The target is a GNAT-family acetyltransferase from Actinomycetes, and the binder is a nanobody.

Target sequence: MPSARAVLQRYADMRAADTGSLHGIWLDGKLVGGVLFLNFDAENANCEVGCWLEPAGTGRGLVTRAMRILIDWAVDVRGIHRVEWIAASGNRPSLNVARRLGMSRDGVQRERYPHRGVRHDLEIWSVLAPEWRAARARSARDDH

Starting nanobody: EVQLVESGGGLVQAGGSLRLSCVASGISLRFHVLAWYRQPPGNERDWVATIVRRNTLYADSVKGRFTVSRDNAKNTLYLQMNSLEPEDTATYYCWDHFDKIWGQGTLVTVSS

Folding the sequences together gives this model.
Amino acid sequence: MPSARAVLQRYADMRAADTGSLHGIWLDGKLVGGVLFLNFDAENANCEVGCWLEPAGTGRGLVTRAMRILIDWAVDVRGIHRVEWIAASGNRPSLNVARRLGMSRDGVQRERYPHRGVRHDLEIWSVLAPEWRAARARSARDDH
Amino acid sequence: EVQLVESGGGLVQAGGSLRLSCVASGISLRFHVLAWYRQPPGNERDWVATIVRRNTLYADSVKGRFTVSRDNAKNTLYLQMNSLEPEDTATYYCWDHFDKIWGQGTLVTVSS
């Protein structure tokens, strides 16, 4: 596994190369998904993150690992305080990622998103920088 | 019913340019994860470019030559292809990850 420094450096290099905030997830040389900032409010230190994953990349924890890198950078380098995750109530895989990232559900926007004749509820999940740092510190101890 | 329809393919000399379009019907593409793939003759479908809102990602083989964009008012995804090479010869497909649908493809042939 790359070291924490190597991961942060690779992250900064991707930003410096003007690749935007969309980061690919690669498995065996093929693109199988991505993680990104859907909104980044540096002034108020808030951001929204999102992801997608092709079927070939499922079941391997790839989104969760990539998202930890993204959130670490947001919190440690850019000083983000609040990270949001928004997904439809019926999108269980997405909501499970939010839960694995240690996020808390702030609320539900009832029937917020119309798609194909159905109006979906959107759940708003978030994690705050102190919570993120504390959870990360616990995980580092438990891994050893 | 949701459909994606590609157009703009054709025959072009090496060094030339083409602009491909992918028009969606039955859904709005706004906020969707959209991509271009290509399938060279006799080969597997290869990823070309992805766009999510204003963020883009490109395959190394096309970086600097191809630009993906979208026009939300026209519900259309674009691929501007410059400095075309014979190796770019392929059927080009658009992909909507959210709805899991492919277009039918548009053939691009680049002659030397």

The site lies mostly on target strands, where hydrophobic Leu22, Leu31, Leu36 and Trp52 offer surfaces to pack against, while loops supply polar or charged groups such as Glu54 and Arg116. Numbering is sequential along each chain, with no antibody scheme. All structures and outcomes come from comparing computed models, and none is measured. Each mutant is built from and judged against the baseline, the best design so far.

## Mutant 1

Q: What's the binding verdict on T56H/H97L?

A: Unfavorable: weaker predicted binding. In CDR3, Leu97 keeps histidine's contact with target Trp52, but leaves Glu54 and cannot form its hydrogen bond to the Leu53 backbone. His56 in CDR2 finds no steady partner. The pose shifts, and binder Val33 and Trp47 lose their packing.

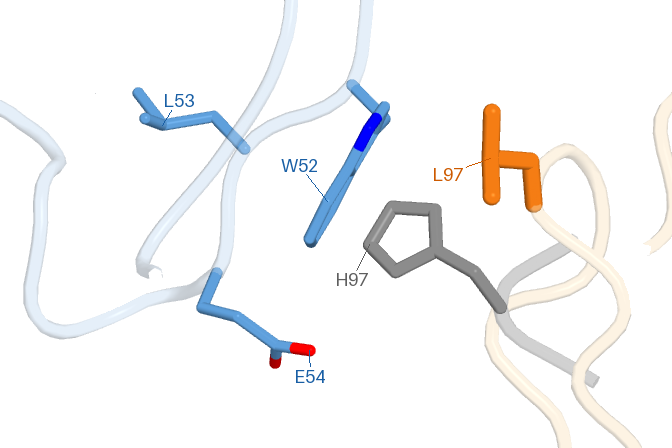
H97L with target Trp52, Leu53 and Glu54; close-ups show old side chains gray, new ones orange and target residues blue. Throughout, dashed lines are the polar contacts of just the one model drawn; some don't hold up in repeat predictions, and the text doesn't count them.

## Mutant 2

Q: How would you describe the impact of R54Q/F98D on binding?

A: Positive, by prediction, so this becomes the baseline. Binder position 54 has no steady contact before or after, and Asp98 gives up phenylalanine's packing against target His115. Binder Val52 gains target Trp52, while binder Thr50 leaves Leu22. These exchanges do not clearly explain the gain.

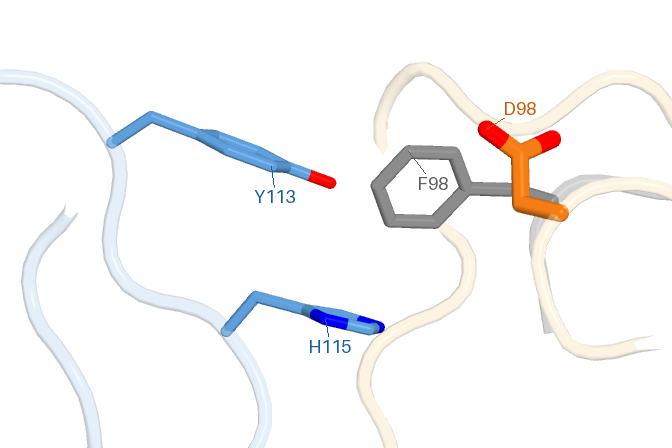
F98D with target Tyr113 and His115.

## Mutant 3

Q: What's the verdict on V52A/N55F?

A: Unfavorable, with weaker binding expected. In CDR2, Val52 rests against target Leu36 and Trp52, whereas the smaller alanine only grazes Leu22 and Leu36. Phe55 replaces asparagine's hydrogen bond to target Ser21 with packing, keeping Leu22 but losing Leu36. Either mutation could be costly.

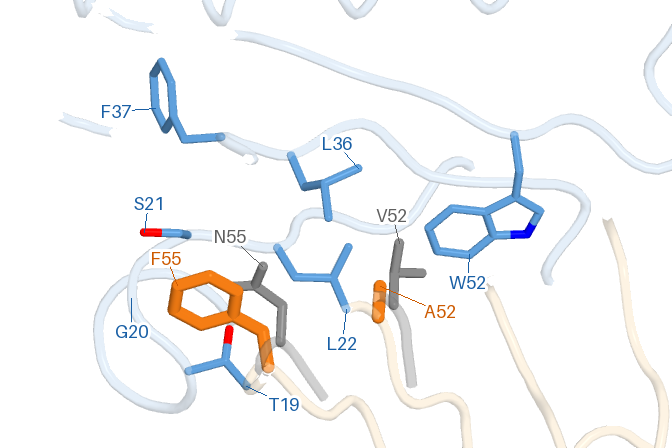
V52A/N55F with target Ser21, Leu22, Leu36 and Trp52.

## Mutant 4

Q: What's the binding verdict on N55F/H97Y?

A: Unfavorable: weaker computed binding. Phe55 again trades the hydrogen bond to target Ser21 for packing. Tyr97 preserves histidine's contacts with target Trp52 and Glu54, and binder Tyr37 adds a hydrogen bond to Glu54. With so much retained, the cause is unclear.

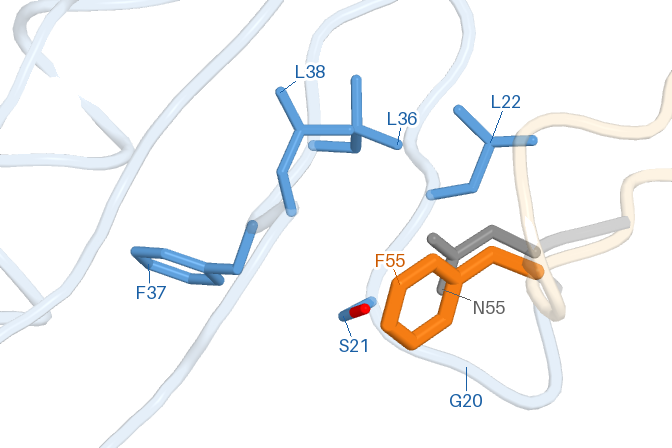
N55F with target Ser21, Leu22 and Leu36.

## Mutant 5

Q: How would you describe the impact of V33I/V52A?

A: Negative, the prediction says. Ile33 in CDR1 meets target Trp52 as valine does, but Ala52 loses that ring and hardly reaches Leu36. Binder His97 lets go of target Glu54, and binder Asn55 moves its hydrogen bond from target Ser21 to the Phe37 backbone. Poorer packing around Trp52 may unsettle these contacts.

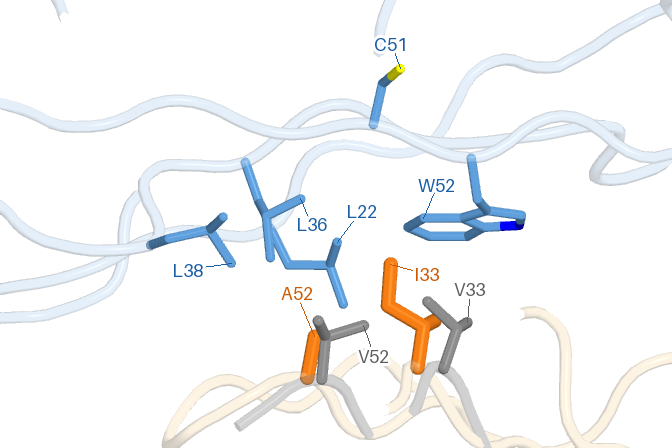
V33I/V52A with target Leu36 and Trp52.

## Mutant 6

Q: What's the verdict on F31L/L57F?

A: Strongly unfavorable, with far weaker predicted binding. In the baseline, CDR1's Phe31 lies against target Tyr113, and CDR2's Leu57 against target Leu22 and Leu31. Both positions stay hydrophobic, yet the mutant cannot be placed reliably, leaving no new contacts to interpret.

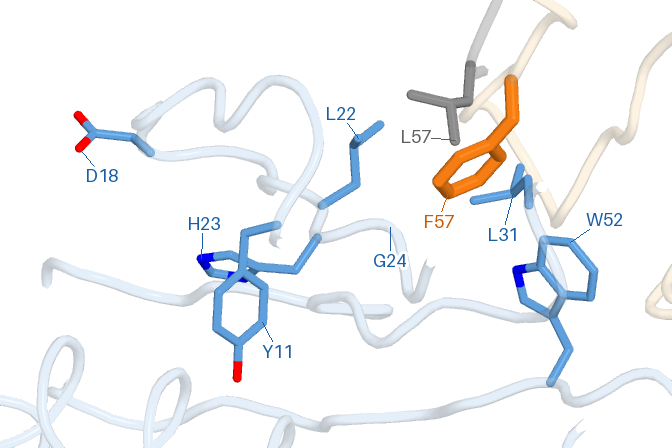
L57F with target Tyr11, Leu22 and Leu31.

## Mutant 7

Q: What's the binding verdict on F31I/N55S?

A: Indifferent: no real change is predicted, and the baseline stays. Ile31 still touches target Tyr113. Ser55 keeps target Leu22 but loses Leu36 and the Ser21 hydrogen bond, which suggests that this bond is dispensable.

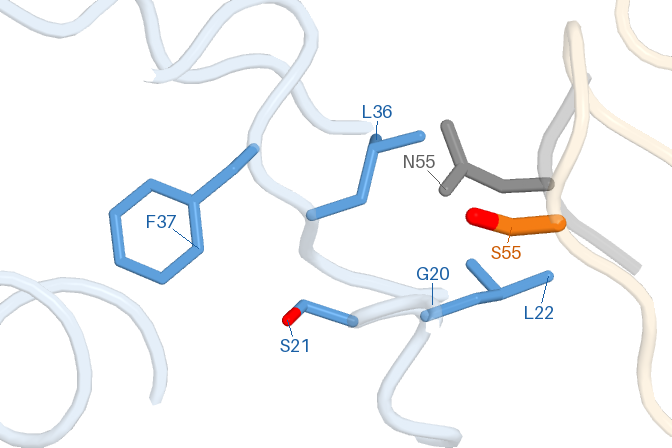
N55S with target Ser21, Leu22 and Leu36.

## Mutant 8

Q: How would you describe the impact of R53H/D99T?

A: Sharply negative, as modelled. Baseline Arg53 packs against target Leu38 and hydrogen-bonds to its backbone, while Asp99 in CDR3 hydrogen-bonds to target His115 and forms a salt bridge with Arg116. Histidine lacks arginine's reach and threonine lacks aspartate's charge. Either could matter, but no trustworthy pose emerges.

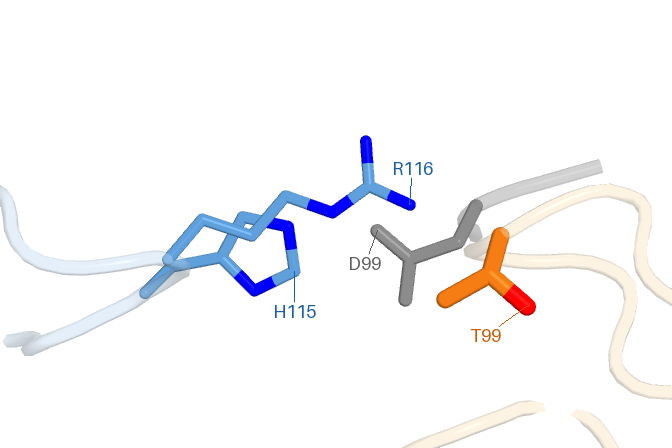
D99T with target His115 and Arg116.

## Mutant 9

Q: What's the verdict on H97R/D99W?

A: Very unfavorable, with much weaker binding expected and the placement uncertain. Arg97 replaces a ring that fits against target Trp52 and Glu54 with a long, charged chain. Trp99 puts neutral bulk where an acid pairs with target Arg116. Losing that pairing is again a plausible contributor.

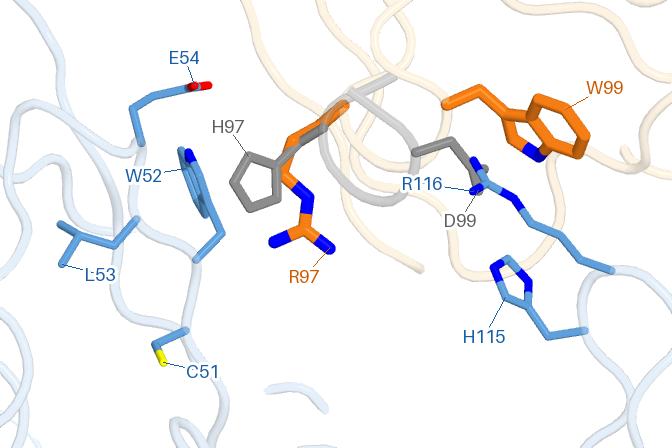
H97R/D99W with target Trp52, Glu54, His115 and Arg116.

## Mutant 10

Q: What's the binding verdict on R30K/N55F?

A: Favorable: stronger predicted binding, and both mutations carry forward. Binder position 30 makes no lasting contact either way. Phe55 lies against target Ser21 and Leu22 without asparagine's hydrogen bond, and binder Leu57 moves from Leu22 to target Ala17. Because N55F also appears in two losing mutants, its partners there, V52A and H97Y, now look more suspect.

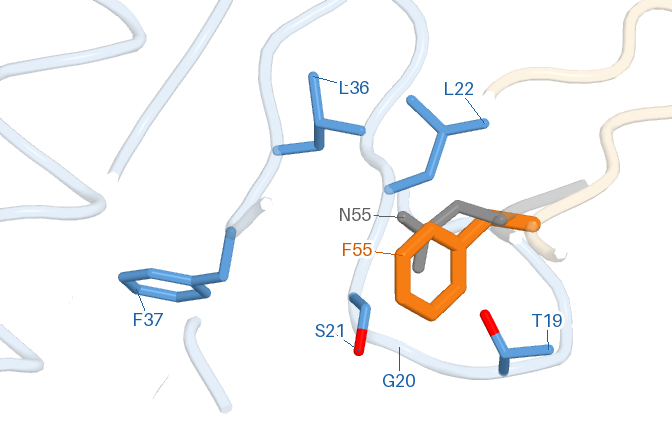
N55F with target Ser21, Leu22 and Leu36.

## Mutant 11

Q: How would you describe the impact of I27L/L57F?

A: Positive, as computed, giving a new baseline. Leu27 in CDR1 drops isoleucine's contact with target Arg116. Phe57 leaves target Ala17 and spans Leu22, Trp26 and Leu31, a hydrophobic patch suited to a ring. The pose shifts, and binder framework Asp46 gains a salt bridge with target Lys30. The contrast with mutant 6 suggests that L57F depends on the surrounding sequence.

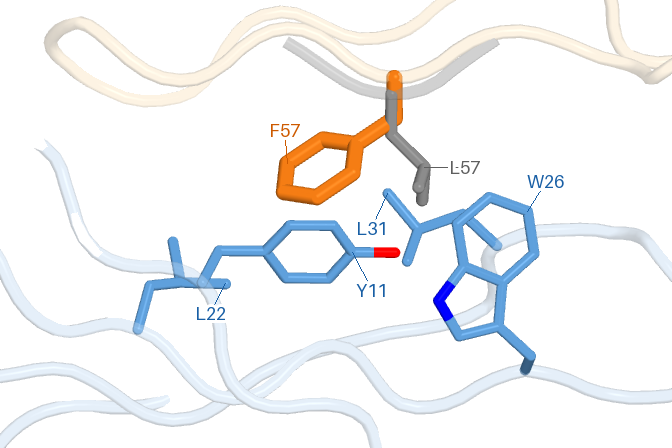
L57F with target Tyr11, Leu22, Trp26 and Leu31, the old binder laid onto the new pose.

## Mutant 12

Q: What's the verdict on T50S/R53K?

A: Neutral. Predicted binding is about the same, so neither mutation is kept. Ser50, lacking threonine's methyl group, only brushes target Leu31. Lys53 leaves target Leu38, but hydrogen-bonds to the backbones of Thr19 and Phe37 and touches Leu36. These gains may offset the losses.

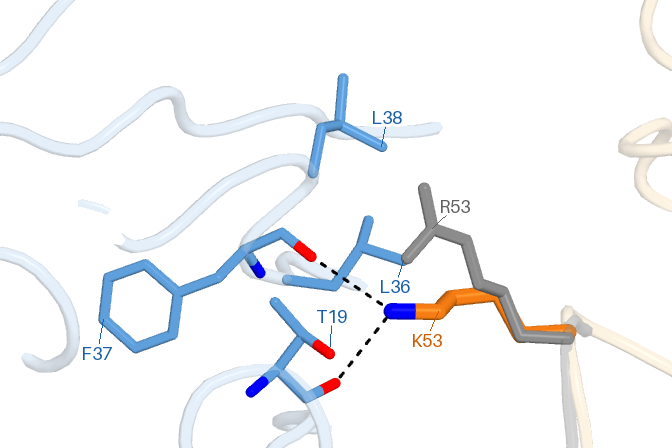
R53K with target Thr19, Leu36, Phe37 and Leu38.

## Mutant 13

Q: What's the binding verdict on F31N/F57L?

A: Favorable: stronger modelled binding, and the baseline takes both mutations. Binder Phe31 has no steady contact by now, and neither does Asn31. The restored Leu57 keeps target Leu31 and exchanges Leu22 and Trp26 for Tyr11. A ring at 57 thus seems unnecessary, though neither mutation can be credited alone.

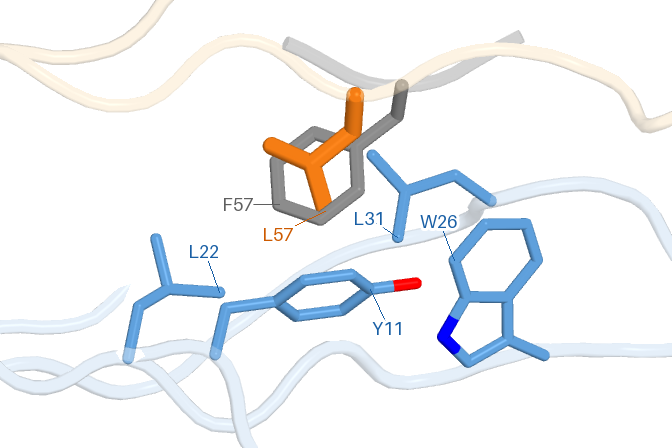
F57L with target Tyr11, Leu22, Trp26 and Leu31.

## Mutant 14

Q: How would you describe the impact of K30R/V33I?

A: Strongly negative, by prediction. Binder position 30 still has no steady partner, and Ile33 meets target Trp52 just as valine does, so the contacts do not explain the drop. V33I appears in two losing mutants, hinting that its extra carbon fits poorly, but it is never tested alone.

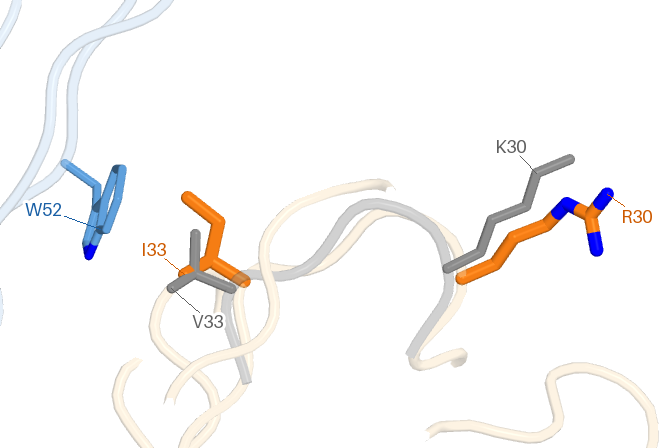
K30R/V33I with target Trp52.

## Mutant 15

Q: What's the verdict on F55R/D99E?

A: Very unfavorable, with far weaker predicted binding and no dependable pose. Baseline Phe55 covers target Tyr11, Ala12, Ser21 and Leu22, a largely nonpolar patch that may suit arginine poorly. Glu99 keeps the negative charge, but its extra length could misalign the bonds to target His115 and Arg116.

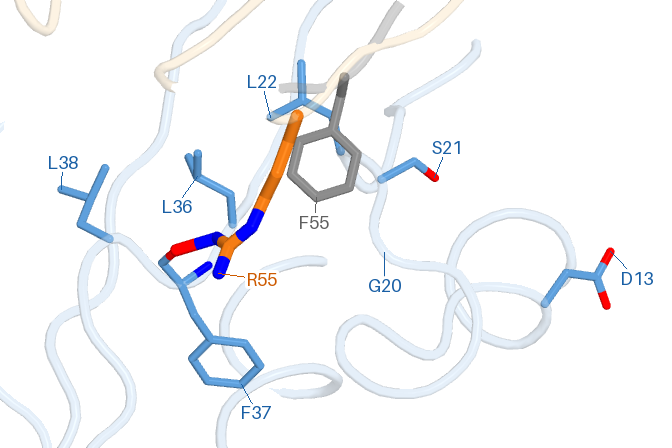
F55R with target Asp13, Ser21, Leu22 and Leu36.

## The resulting design

The best design is mutant 13, predicted to bind far better than the start, with a confidently modelled interface. It carries I27L/R30K/F31N/R54Q/N55F/F98D.

Final sequence: EVQLVESGGGLVQAGGSLRLSCVASGLSLKNHVLAWYRQPPGNERDWVATIVRQFTLYADSVKGRFTVSRDNAKNTLYLQMNSLEPEDTATYYCWDHDDKIWGQGTLVTVSS

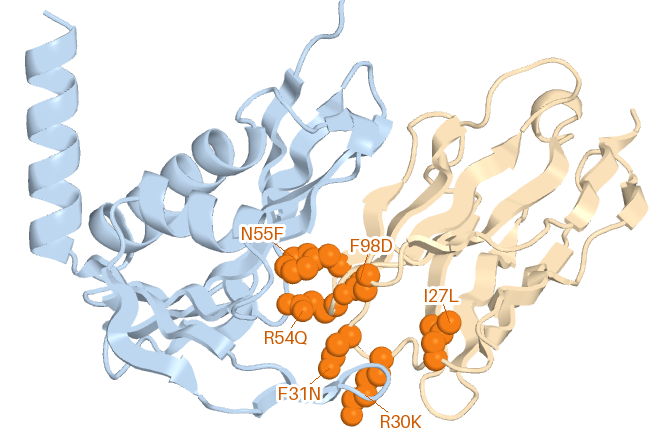
The final complex, with the target pale blue, the binder pale orange and side chains that differ from the start as orange spheres.

## What this target wants

Around target Trp52, the predictions favor compact valines at binder positions 33 and 52, plus His97, which also hydrogen-bonds to target Glu54. They favor Asp99 opposite target His115 and Arg116, and a long donor at binder position 53, arginine or lysine, to reach the target backbone.

Hydrophobic packing carries much of the rest: binder Phe55 covers target Tyr11 and Leu22, while binder Trp47, Thr50 and Leu57 gather around target Leu31. Nearby, binder Asp46 pairs with target Lys30.

The predictions argue most against replacing binder Asp99, since every mutant that does so fares far worse. They also discourage alanine at 52, isoleucine at 33, arginine at 55 and the tested replacements of His97, while phenylalanine at 57 depends on context. All mutations come in pairs, so these single-position preferences remain inferences.